# Nanobody changes against a bacterial transcriptional regulator

The target was a bacterial transcriptional regulator, possibly just one domain of it: MDAVLIAKERTSLSEDAFYEIVVWQVPSPVPGSGHRFKYRLALVVRGECVLRYDNERGKGDHRHIGEREEPFAFTTLEALLTAFERDMERMLA

The starting nanobody, numbered sequentially along its chain: QVQLQESGGGLVQAGGSLRLSCAASGRTFPDSIQGWYRQAPGKERELVATILAPRLLTYADSVRGRFTIARDNAKNTVYLQMNSLNPEDTAVYYCNALLWPEGYGDGEIYWGQGTQVTVSS

The predicted pose of the binder on its target:
């Protein structure tokens, strides 16, 4: 049984901003998430991570917006990625 | 049930171009995540490009600027345009689709059978 890399991307949005996306489908449920997608999605602005969705540290599915951290209900990977894109647009507006 | 069929592979000289197609049959996939992977002899399969969302496309560093992934929803087909090919691009190319029939959870990954791309010097 092999992990499948779904996405790996780092894209510069401006001189001061970029995002990174890493998503795997792994053989066993990720601790705390109850599903097999292991991810970290980050927006970095002026050297600081201002938006992050991740589940790699055993806390389950959660997001960080600035200094605020909260859980969220995972449904599909597509929905997760859509939410990240929407939040990035809001943070950069 | 979903079936994926790759086409467009073949032999091409270095510097040339090819366009791979991945046609899906069965259900349509407006919310699926689709990608292209490749595997060269003796190597692990590697991700080439992914459509994560309508405006969120990713590329392996080795193909960025040379390859373009695109989806035509009307034809239920994903393409990989490969330009400026070099011998290191020689591999079997596979498409996949990840979708959620139940709307949550792990989803289901479907793989195509692969199409050979050979780039000669």
């Amino acid at each position: 049984m092999d992990a499948v890399l779904i996405a790996k991307e780092r894209t510069s949005l401006s001189e001061d901003a970029f995002y990174e996306i890493v998503v795997w489908q792994v053989p066993s449920p990720v601790p705390g998430s109850g599903h097999r997608f292991k991810y970290r999605l980050a927006l970095v602005v002026r050297g600081e991570c201002v938006l992050r969705y991740d589940n790699e540290r055993g806390k389950g599915d959660h997001r960080h917006i600035g200094e605020r951290e909260e859980p969220f209900a995972f449904t599909t990977l597509e929905a997760l990625l859509t939410a990240f894109e929407r939040d990035m647009e809001r943070m950069l507006a | 049930q979903v079936q994926l069929q790759e086409s467009g592979g073949g032999l091409v000289q270095a510097g040339g171009s090819l366009r791979l197609s991945c046609a899906a049959s069965g259900r349509t996939f407006p919310d699926s995540i689709q990608g292209w992977y490749r595997q060269a002899p003796g190597k692990e399969r590697e991700l080439v490009a992914t459509i994560l969302a309508p405006r969120l496309l990713t590329y392996a560093d080795s193909v960025r600027g040379r390859f373009t992934i695109a989806r035509d929803n009307a034809k239920n087909t994903v393409y990989l345009q490969m330009n400026s090919l070099n011998p290191e691009d020689t591999a079997v190319y596979y498409c996949n689709a990840l979708l959620w029939p139940e709307g949550y959870g792990d989803g289901e990954i479907y793989w195509g059978q692969g199409t050979q791309v050979t780039v000669s010097s």

All structures and binding effects described here were predicted by computation, not measured.

1. Carrying Y104→W in CDR3, the binder was predicted to bind about as well as the starting sequence, which remained the working design. Tyrosine had rested against T75 in a target loop, and tryptophan did the same, while the binder's D31 lost touch with target E78. The larger ring found no new partner, so its extra surface apparently went unused.

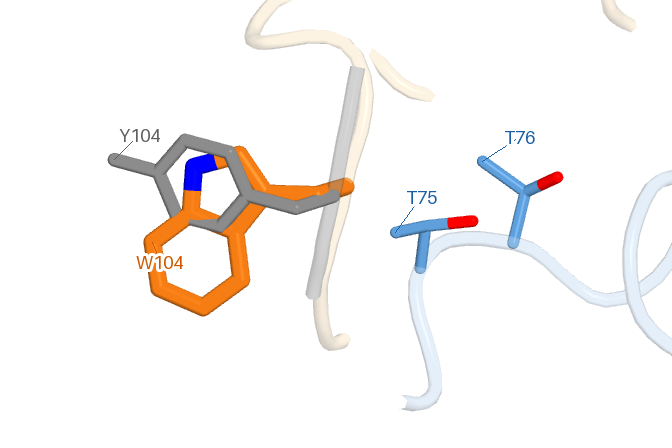
Y104→W beside target T75 and T76, with the old side chain in gray, the new one in orange and target residues in blue. These views use one predicted model apiece and draw its polar contacts as dashes; the description keeps to bonds found in a majority of the models.

2. With I109→L in CDR3, the binder's predicted hold on the target tightened, and this mutant became the working design. Isoleucine had leaned on the target's polar Q25, whereas leucine reached V4 on a target strand. Moving the branch point outward probably gave the side chain a more suitable, hydrophobic partner. The gain came despite the loss of a hydrogen bond from the backbone of binder D106 to Q25.

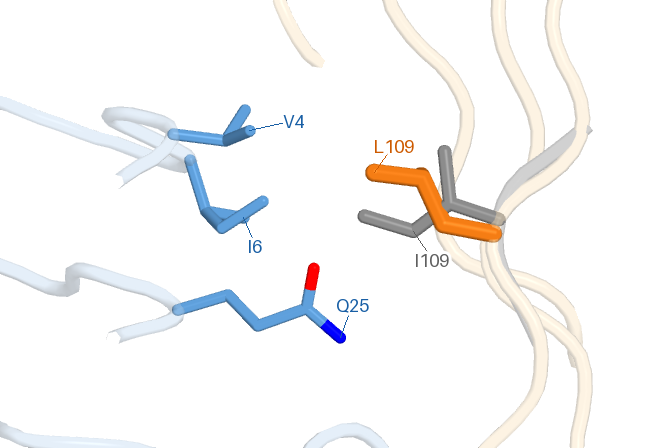
I109→L with target V4, I6 and Q25.

3. Modelled engagement of the target by the CDR3 mutant D106→W was essentially unchanged, and the change was not kept. Aspartate had formed a salt bridge with target R36 and a hydrogen bond to its backbone. Tryptophan lay against target H35, F37 and F74 instead, and binder E108 took over the salt bridge. Meanwhile, binder W100 traded target F37 and L77 for E78, and binder Y104 left target T75. The loop seemed to have exchanged one set of contacts for another of similar worth.

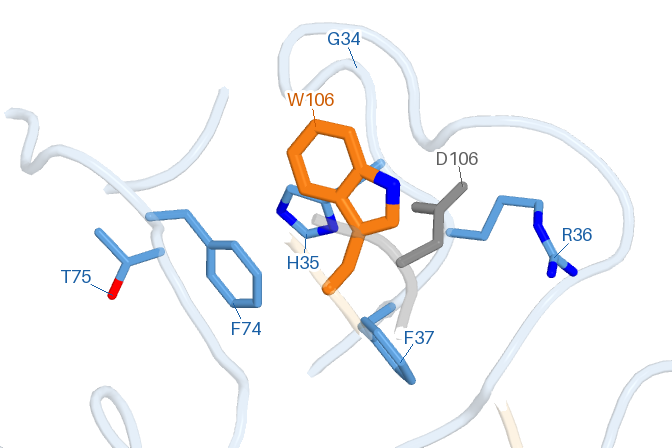
D106→W with target H35, R36, F37 and F74.

4. Swapped into CDR3 of the working design, L98→A severely impaired predicted binding and was discarded. Leucine had sat against F37 on a target strand, but alanine kept no lasting contact. The whole binder shifted: its L47 and L52 came off target A7, and L52 also left target I21 for L77. The hydrophobic bulk of L98 probably helped seat the binder, which would explain why the effects spread so far.

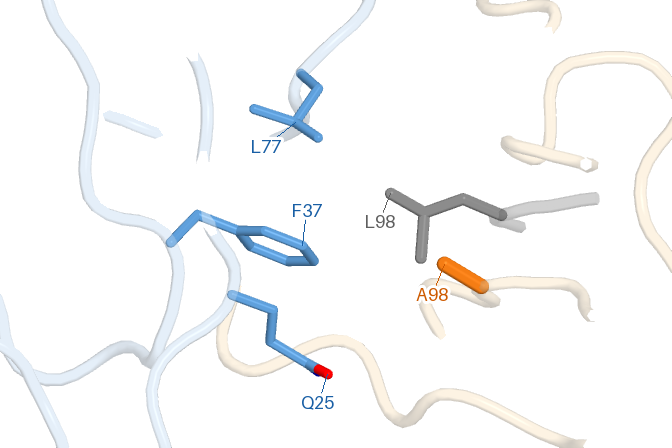
L98→A with target Q25, F37 and L77.

5. When D31→N was made in CDR1, the mutant matched the working design in predicted binding without replacing it. Aspartate had no persistent contact in that design, while asparagine touched E78 on a target helix. Removing a negative charge near a glutamate might have been expected to help, but this position was probably too loosely engaged for it to matter.

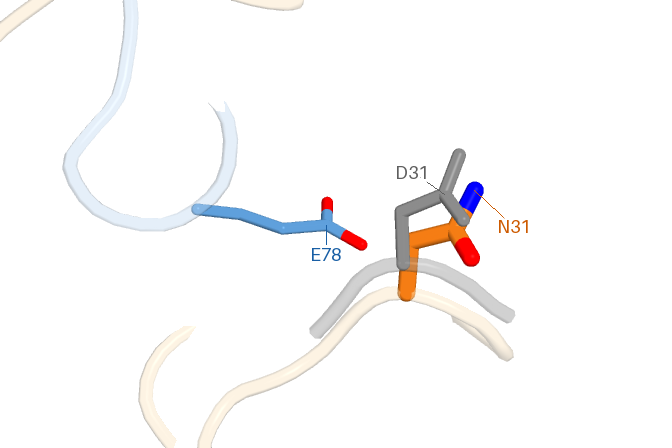
D31→N beside target E78.

6. For the CDR3 mutant D106→S, the prediction was parity in affinity, so aspartate stayed. Serine still lay against target R36 and hydrogen-bonded to its backbone, and the binder's main chain here regained its bond to target Q25. The salt bridge disappeared at no evident cost, suggesting that it contributed little or was readily compensated.

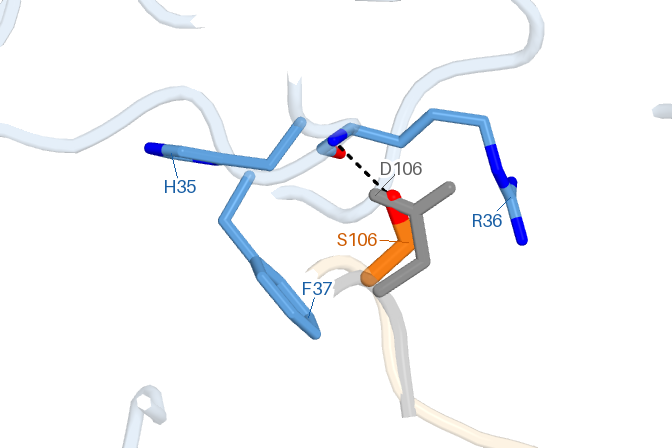
D106→S with target H35, R36 and F37.

7. Carrying D106→I, the binder again formed a predicted interaction comparable to that of the working design, which was retained. Isoleucine gave up aspartate's bonds to target R36 and settled against target H35 and F37. Binder W100 and Y104 rearranged their contacts much as they had with tryptophan here. Acidic, small polar, aliphatic and aromatic side chains had now all served about equally at this position.

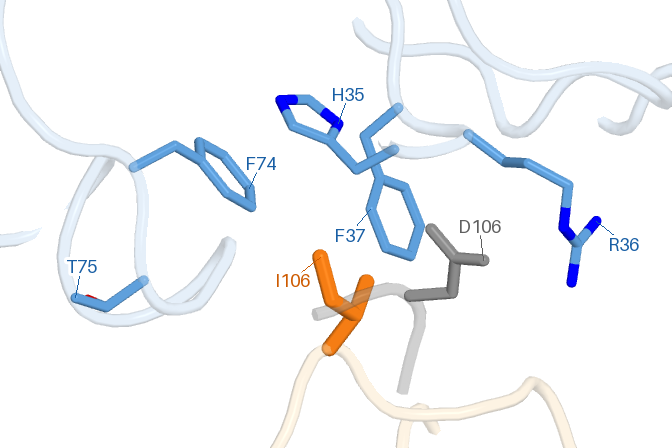
D106→I with target H35, R36 and F37.

8. With I33→N in CDR1, the modelled hold on the target loosened, and the change was dropped. Isoleucine had fitted against L77 and E78 on a target helix, but asparagine only grazed them. New contacts from binder L109 to target I6 and Q25 did not make up the difference. A polar amide was presumably a poor substitute for hydrocarbon next to the target's leucine.

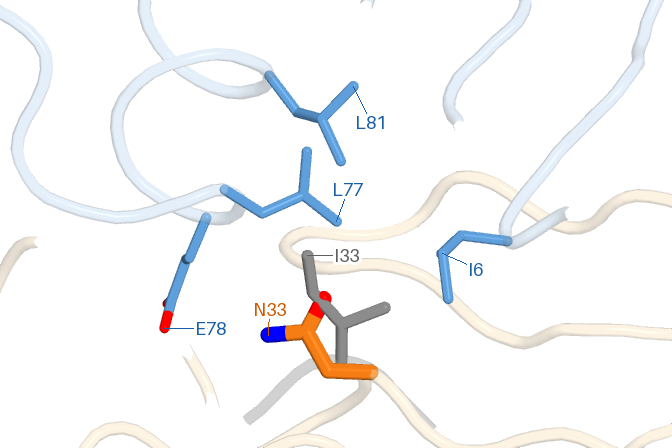
I33→N with target I6, L77, E78 and L81.

9. Predicted engagement by the CDR2 mutant A53→T intensified, making it the new working design. Alanine had scarcely reached T82 and E85 on the target's helical surface. Threonine met target L81 and hydrogen-bonded to E85, although binder L56 lost contact with target I21. With both a methyl and a hydroxyl on a compact side chain, threonine seemed well suited to a spot where a leucine and a glutamate lay together.

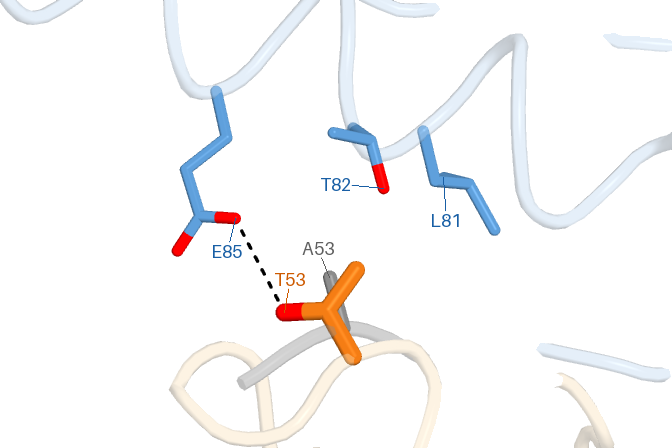
A53→T with target L81, T82 and E85.

10. Introduced into CDR3, P101→K did not appreciably alter computed binding and was left out. Neither proline nor lysine made sustained contact with the target. Elsewhere, the backbone of binder G107 gained hydrogen bonds to target Q25 and R36, and binder L98 reached target L77. Removing the proline may have let the loop adjust, but without net benefit.

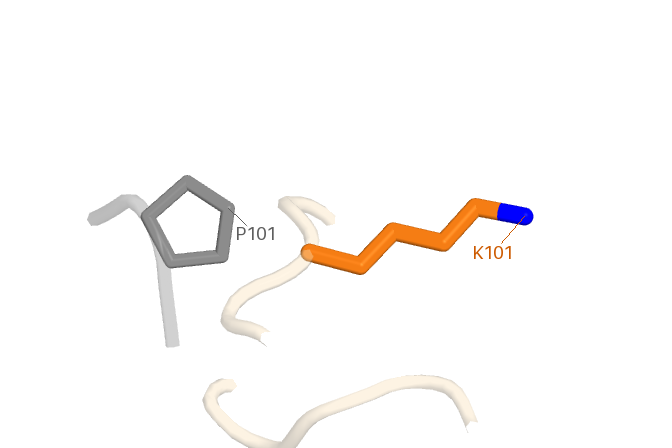
P101→K, with the old binder overlaid on the new pose and no target residue near enough to show.

11. Once T58→A was made in CDR2, the mutant was predicted to outperform the working design, and it took its place. Both threonine and alanine lay against E9 on a target strand, and the only added contact was between binder D31 and target E78. The contacts did not really explain the gain. A smaller side chain may simply have sat more comfortably against the strand.

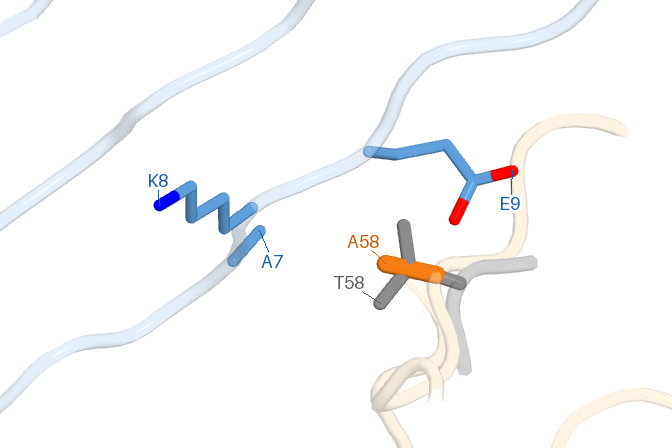
T58→A with target A7, K8 and E9.

12. The CDR2 mutant L57→Y came out level in predicted affinity and was not carried forward. Leucine and tyrosine each only brushed target E9, and no other contacts changed. This side chain apparently lay too far outside the interface for an aromatic ring to be useful.

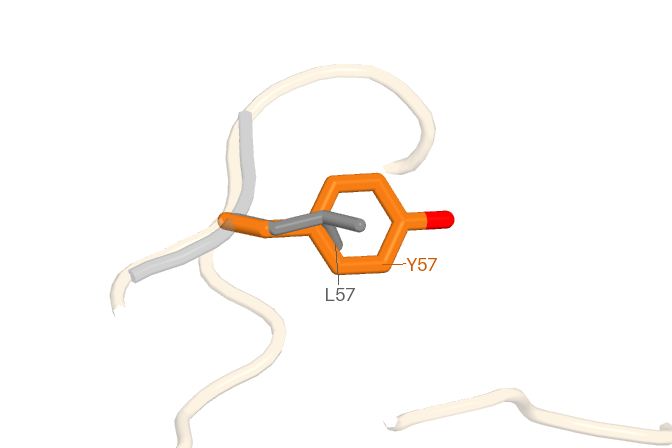
L57→Y, with no target residue near enough to show.

13. Carrying T53→Y in CDR2, the binder formed a weaker predicted interaction than the working design, so threonine stayed. Tyrosine lost both the contact with target L81 and the hydrogen bond to target E85, and merely skimmed target E78. Small gains at binder T50 and D106 did not compensate. Alanine had apparently been too short here, and tyrosine was probably too long to place its hydroxyl where threonine did.

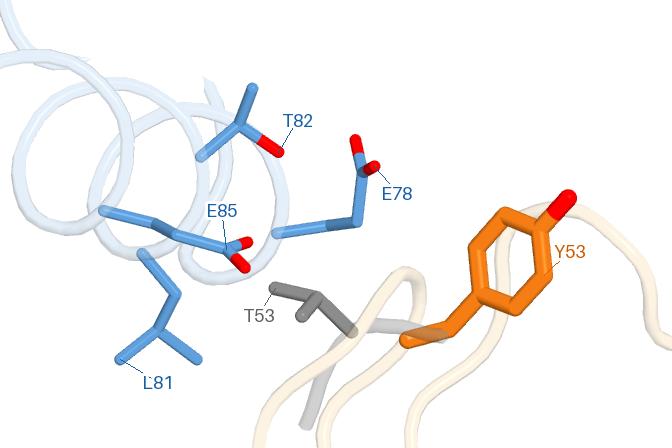
T53→Y with target E78, L81, T82 and E85.

14. With Y59→P in CDR2, the binder's predicted grip slackened, and the change was set aside. Tyrosine had hydrogen-bonded to target E9 through its backbone, whereas proline made only glancing contact with target K8 and E9. Proline has no amide hydrogen to donate and also restricts the main chain, either of which could have cost that bond.

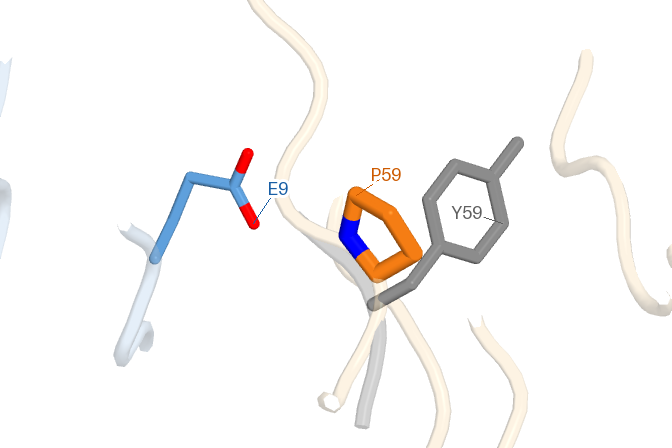
Y59→P beside target E9.

15. Computed engagement by the CDR2 mutant L56→F waned, leaving the working design as it was. Leucine had touched target Y19 and E85. Phenylalanine kept both and added target I21, L81, F84 and M88, an attractive hydrophobic patch. However, binder T53 lost its hydrogen bond to E85, and binder D31 came away from target E78. The ring may have crowded its neighbours, at a cost greater than the extra packing repaid.

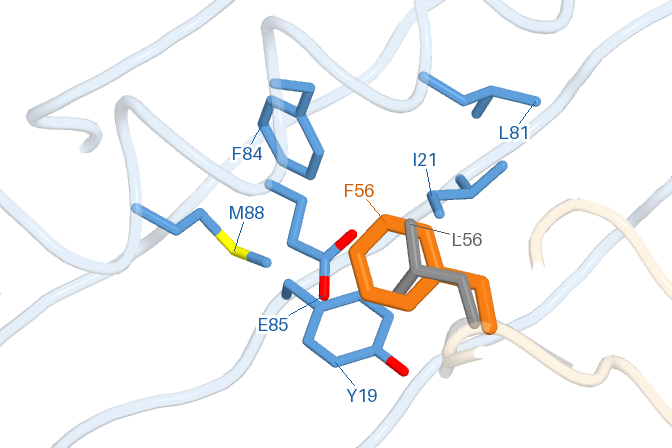
L56→F with target Y19, I21, L81, F84, E85 and M88.

16. Placed in CDR3, W100→P left predicted binding about where it was and was not adopted. Tryptophan had covered target F37, T76 and L77, while proline hardly reached target E78. Binder Y104 and D31 lost their contacts too. Other binder residues gained partners, with I33 meeting target L81, L98 meeting L77 and D106 meeting H35. That repacking may explain why so large a side chain could be spared.

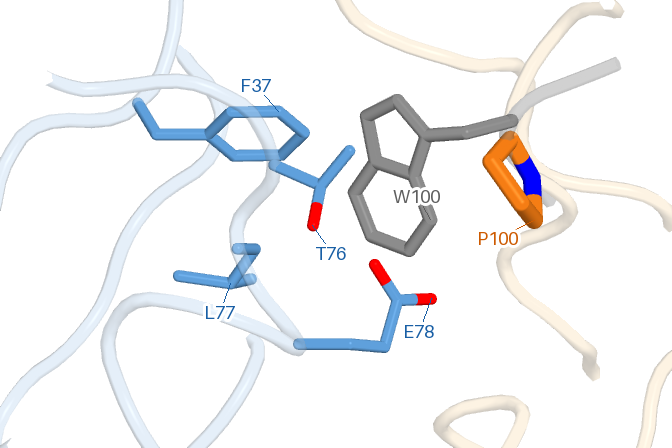
W100→P with target F37, T76, L77 and E78.

17. When L109→R was made in CDR3, the mutant equalled the working design in modelled binding, and leucine was retained. Arginine preserved the contact with target V4 and added a hydrogen bond to target Q25, as did the backbone of binder D106. Against this, the binder's framework W111 lost its contact with V4. Arginine's aliphatic stem probably stood in for leucine, consistent with reach to V4 being what mattered here.

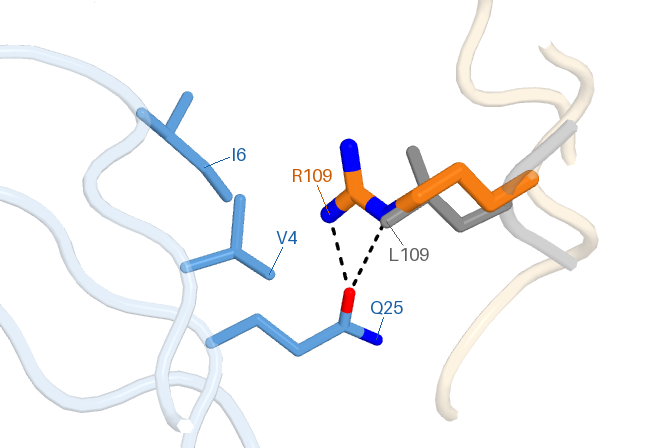
L109→R with target V4, I6 and Q25.

18. For D31→V in CDR1, predicted affinity was much the same, and the working design stood. Aspartate by now lay against target E78, placing like charges close together. Valine kept the contact and removed that pairing. As with asparagine, neutralizing the position brought no clear benefit, so any repulsion was probably weak, perhaps screened by solvent.

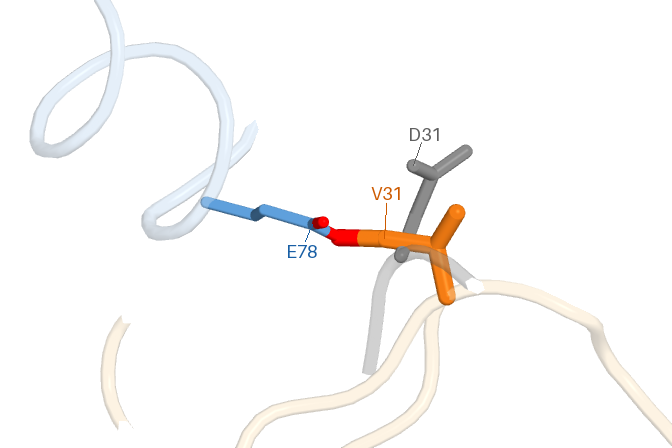
D31→V beside target E78.

19. Carrying R55→K in CDR2, the binder was predicted to interact about as strongly as the working design, and arginine was kept. Arginine had been only in fleeting contact with the target's helical E85 and E89. Lysine lay along E85 and formed a salt bridge with E89, while binder W111 lost target V4. That loss, or the cost of taking water away from the charges, may have offset the new bridge.

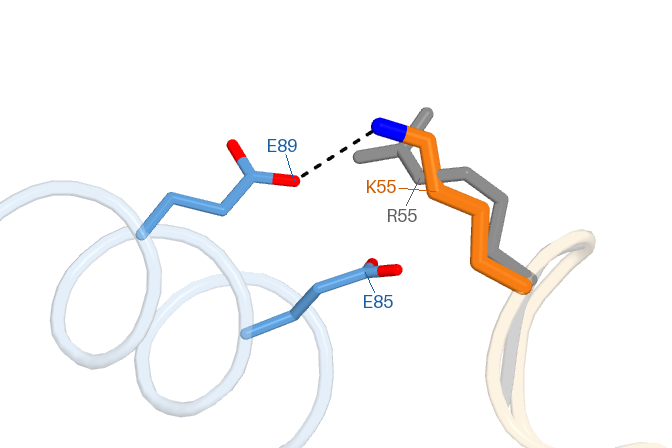
R55→K with target E85 and E89.

The best design combined I109→L, A53→T and T58→A. It was predicted to bind far better than the starting nanobody, with a confidently modelled interface.

Its sequence was: QVQLQESGGGLVQAGGSLRLSCAASGRTFPDSIQGWYRQAPGKERELVATILTPRLLAYADSVRGRFTIARDNAKNTVYLQMNSLNPEDTAVYYCNALLWPEGYGDGELYWGQGTQVTVSS

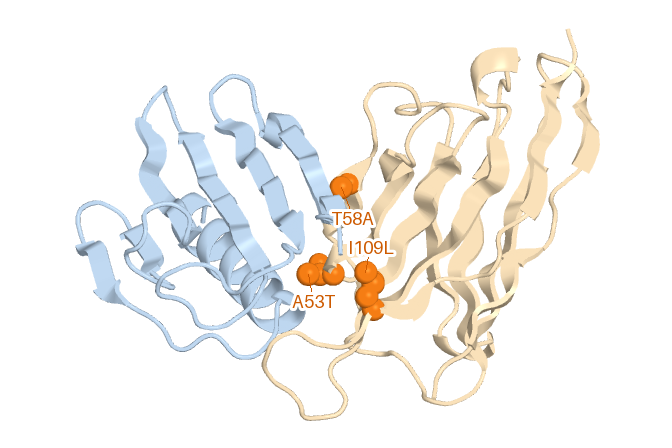
The whole final complex, with the target in pale blue, the binder in pale orange and the side chains that differ from the start as orange spheres.

Overall, the predictions favored well-fitted hydrophobic side chains against the target's strands and helical surface. On the binder, that meant leucine at 98 against target F37, isoleucine at 33 against L77, and leucine or arginine at 109 to reach V4. Compact threonine was preferred at binder 53, serving both target L81 and E85. Near target E9, the predictions favored alanine at binder 58 and a backbone able to hydrogen-bond at 59.

Other contacts in the final model were never tested by substitution. Binder Y37 and T50 hydrogen-bonded to the backbone of target L5 and I6, binder L47 and L52 covered target A7, binder R64 paired with target E9, and binder G105 bonded backbone to backbone with target T75.

The changes to avoid, by these predictions, were above all truncating binder L98, and also a polar amide at 33, proline at 59 and aromatic bulk at 53 or 56. Binder positions 31, 55, 57, 100, 101, 104 and 106 tolerated the substitutions tried but gained nothing from them. Neither an added salt bridge nor a broader set of contacts was enough by itself to improve predicted binding.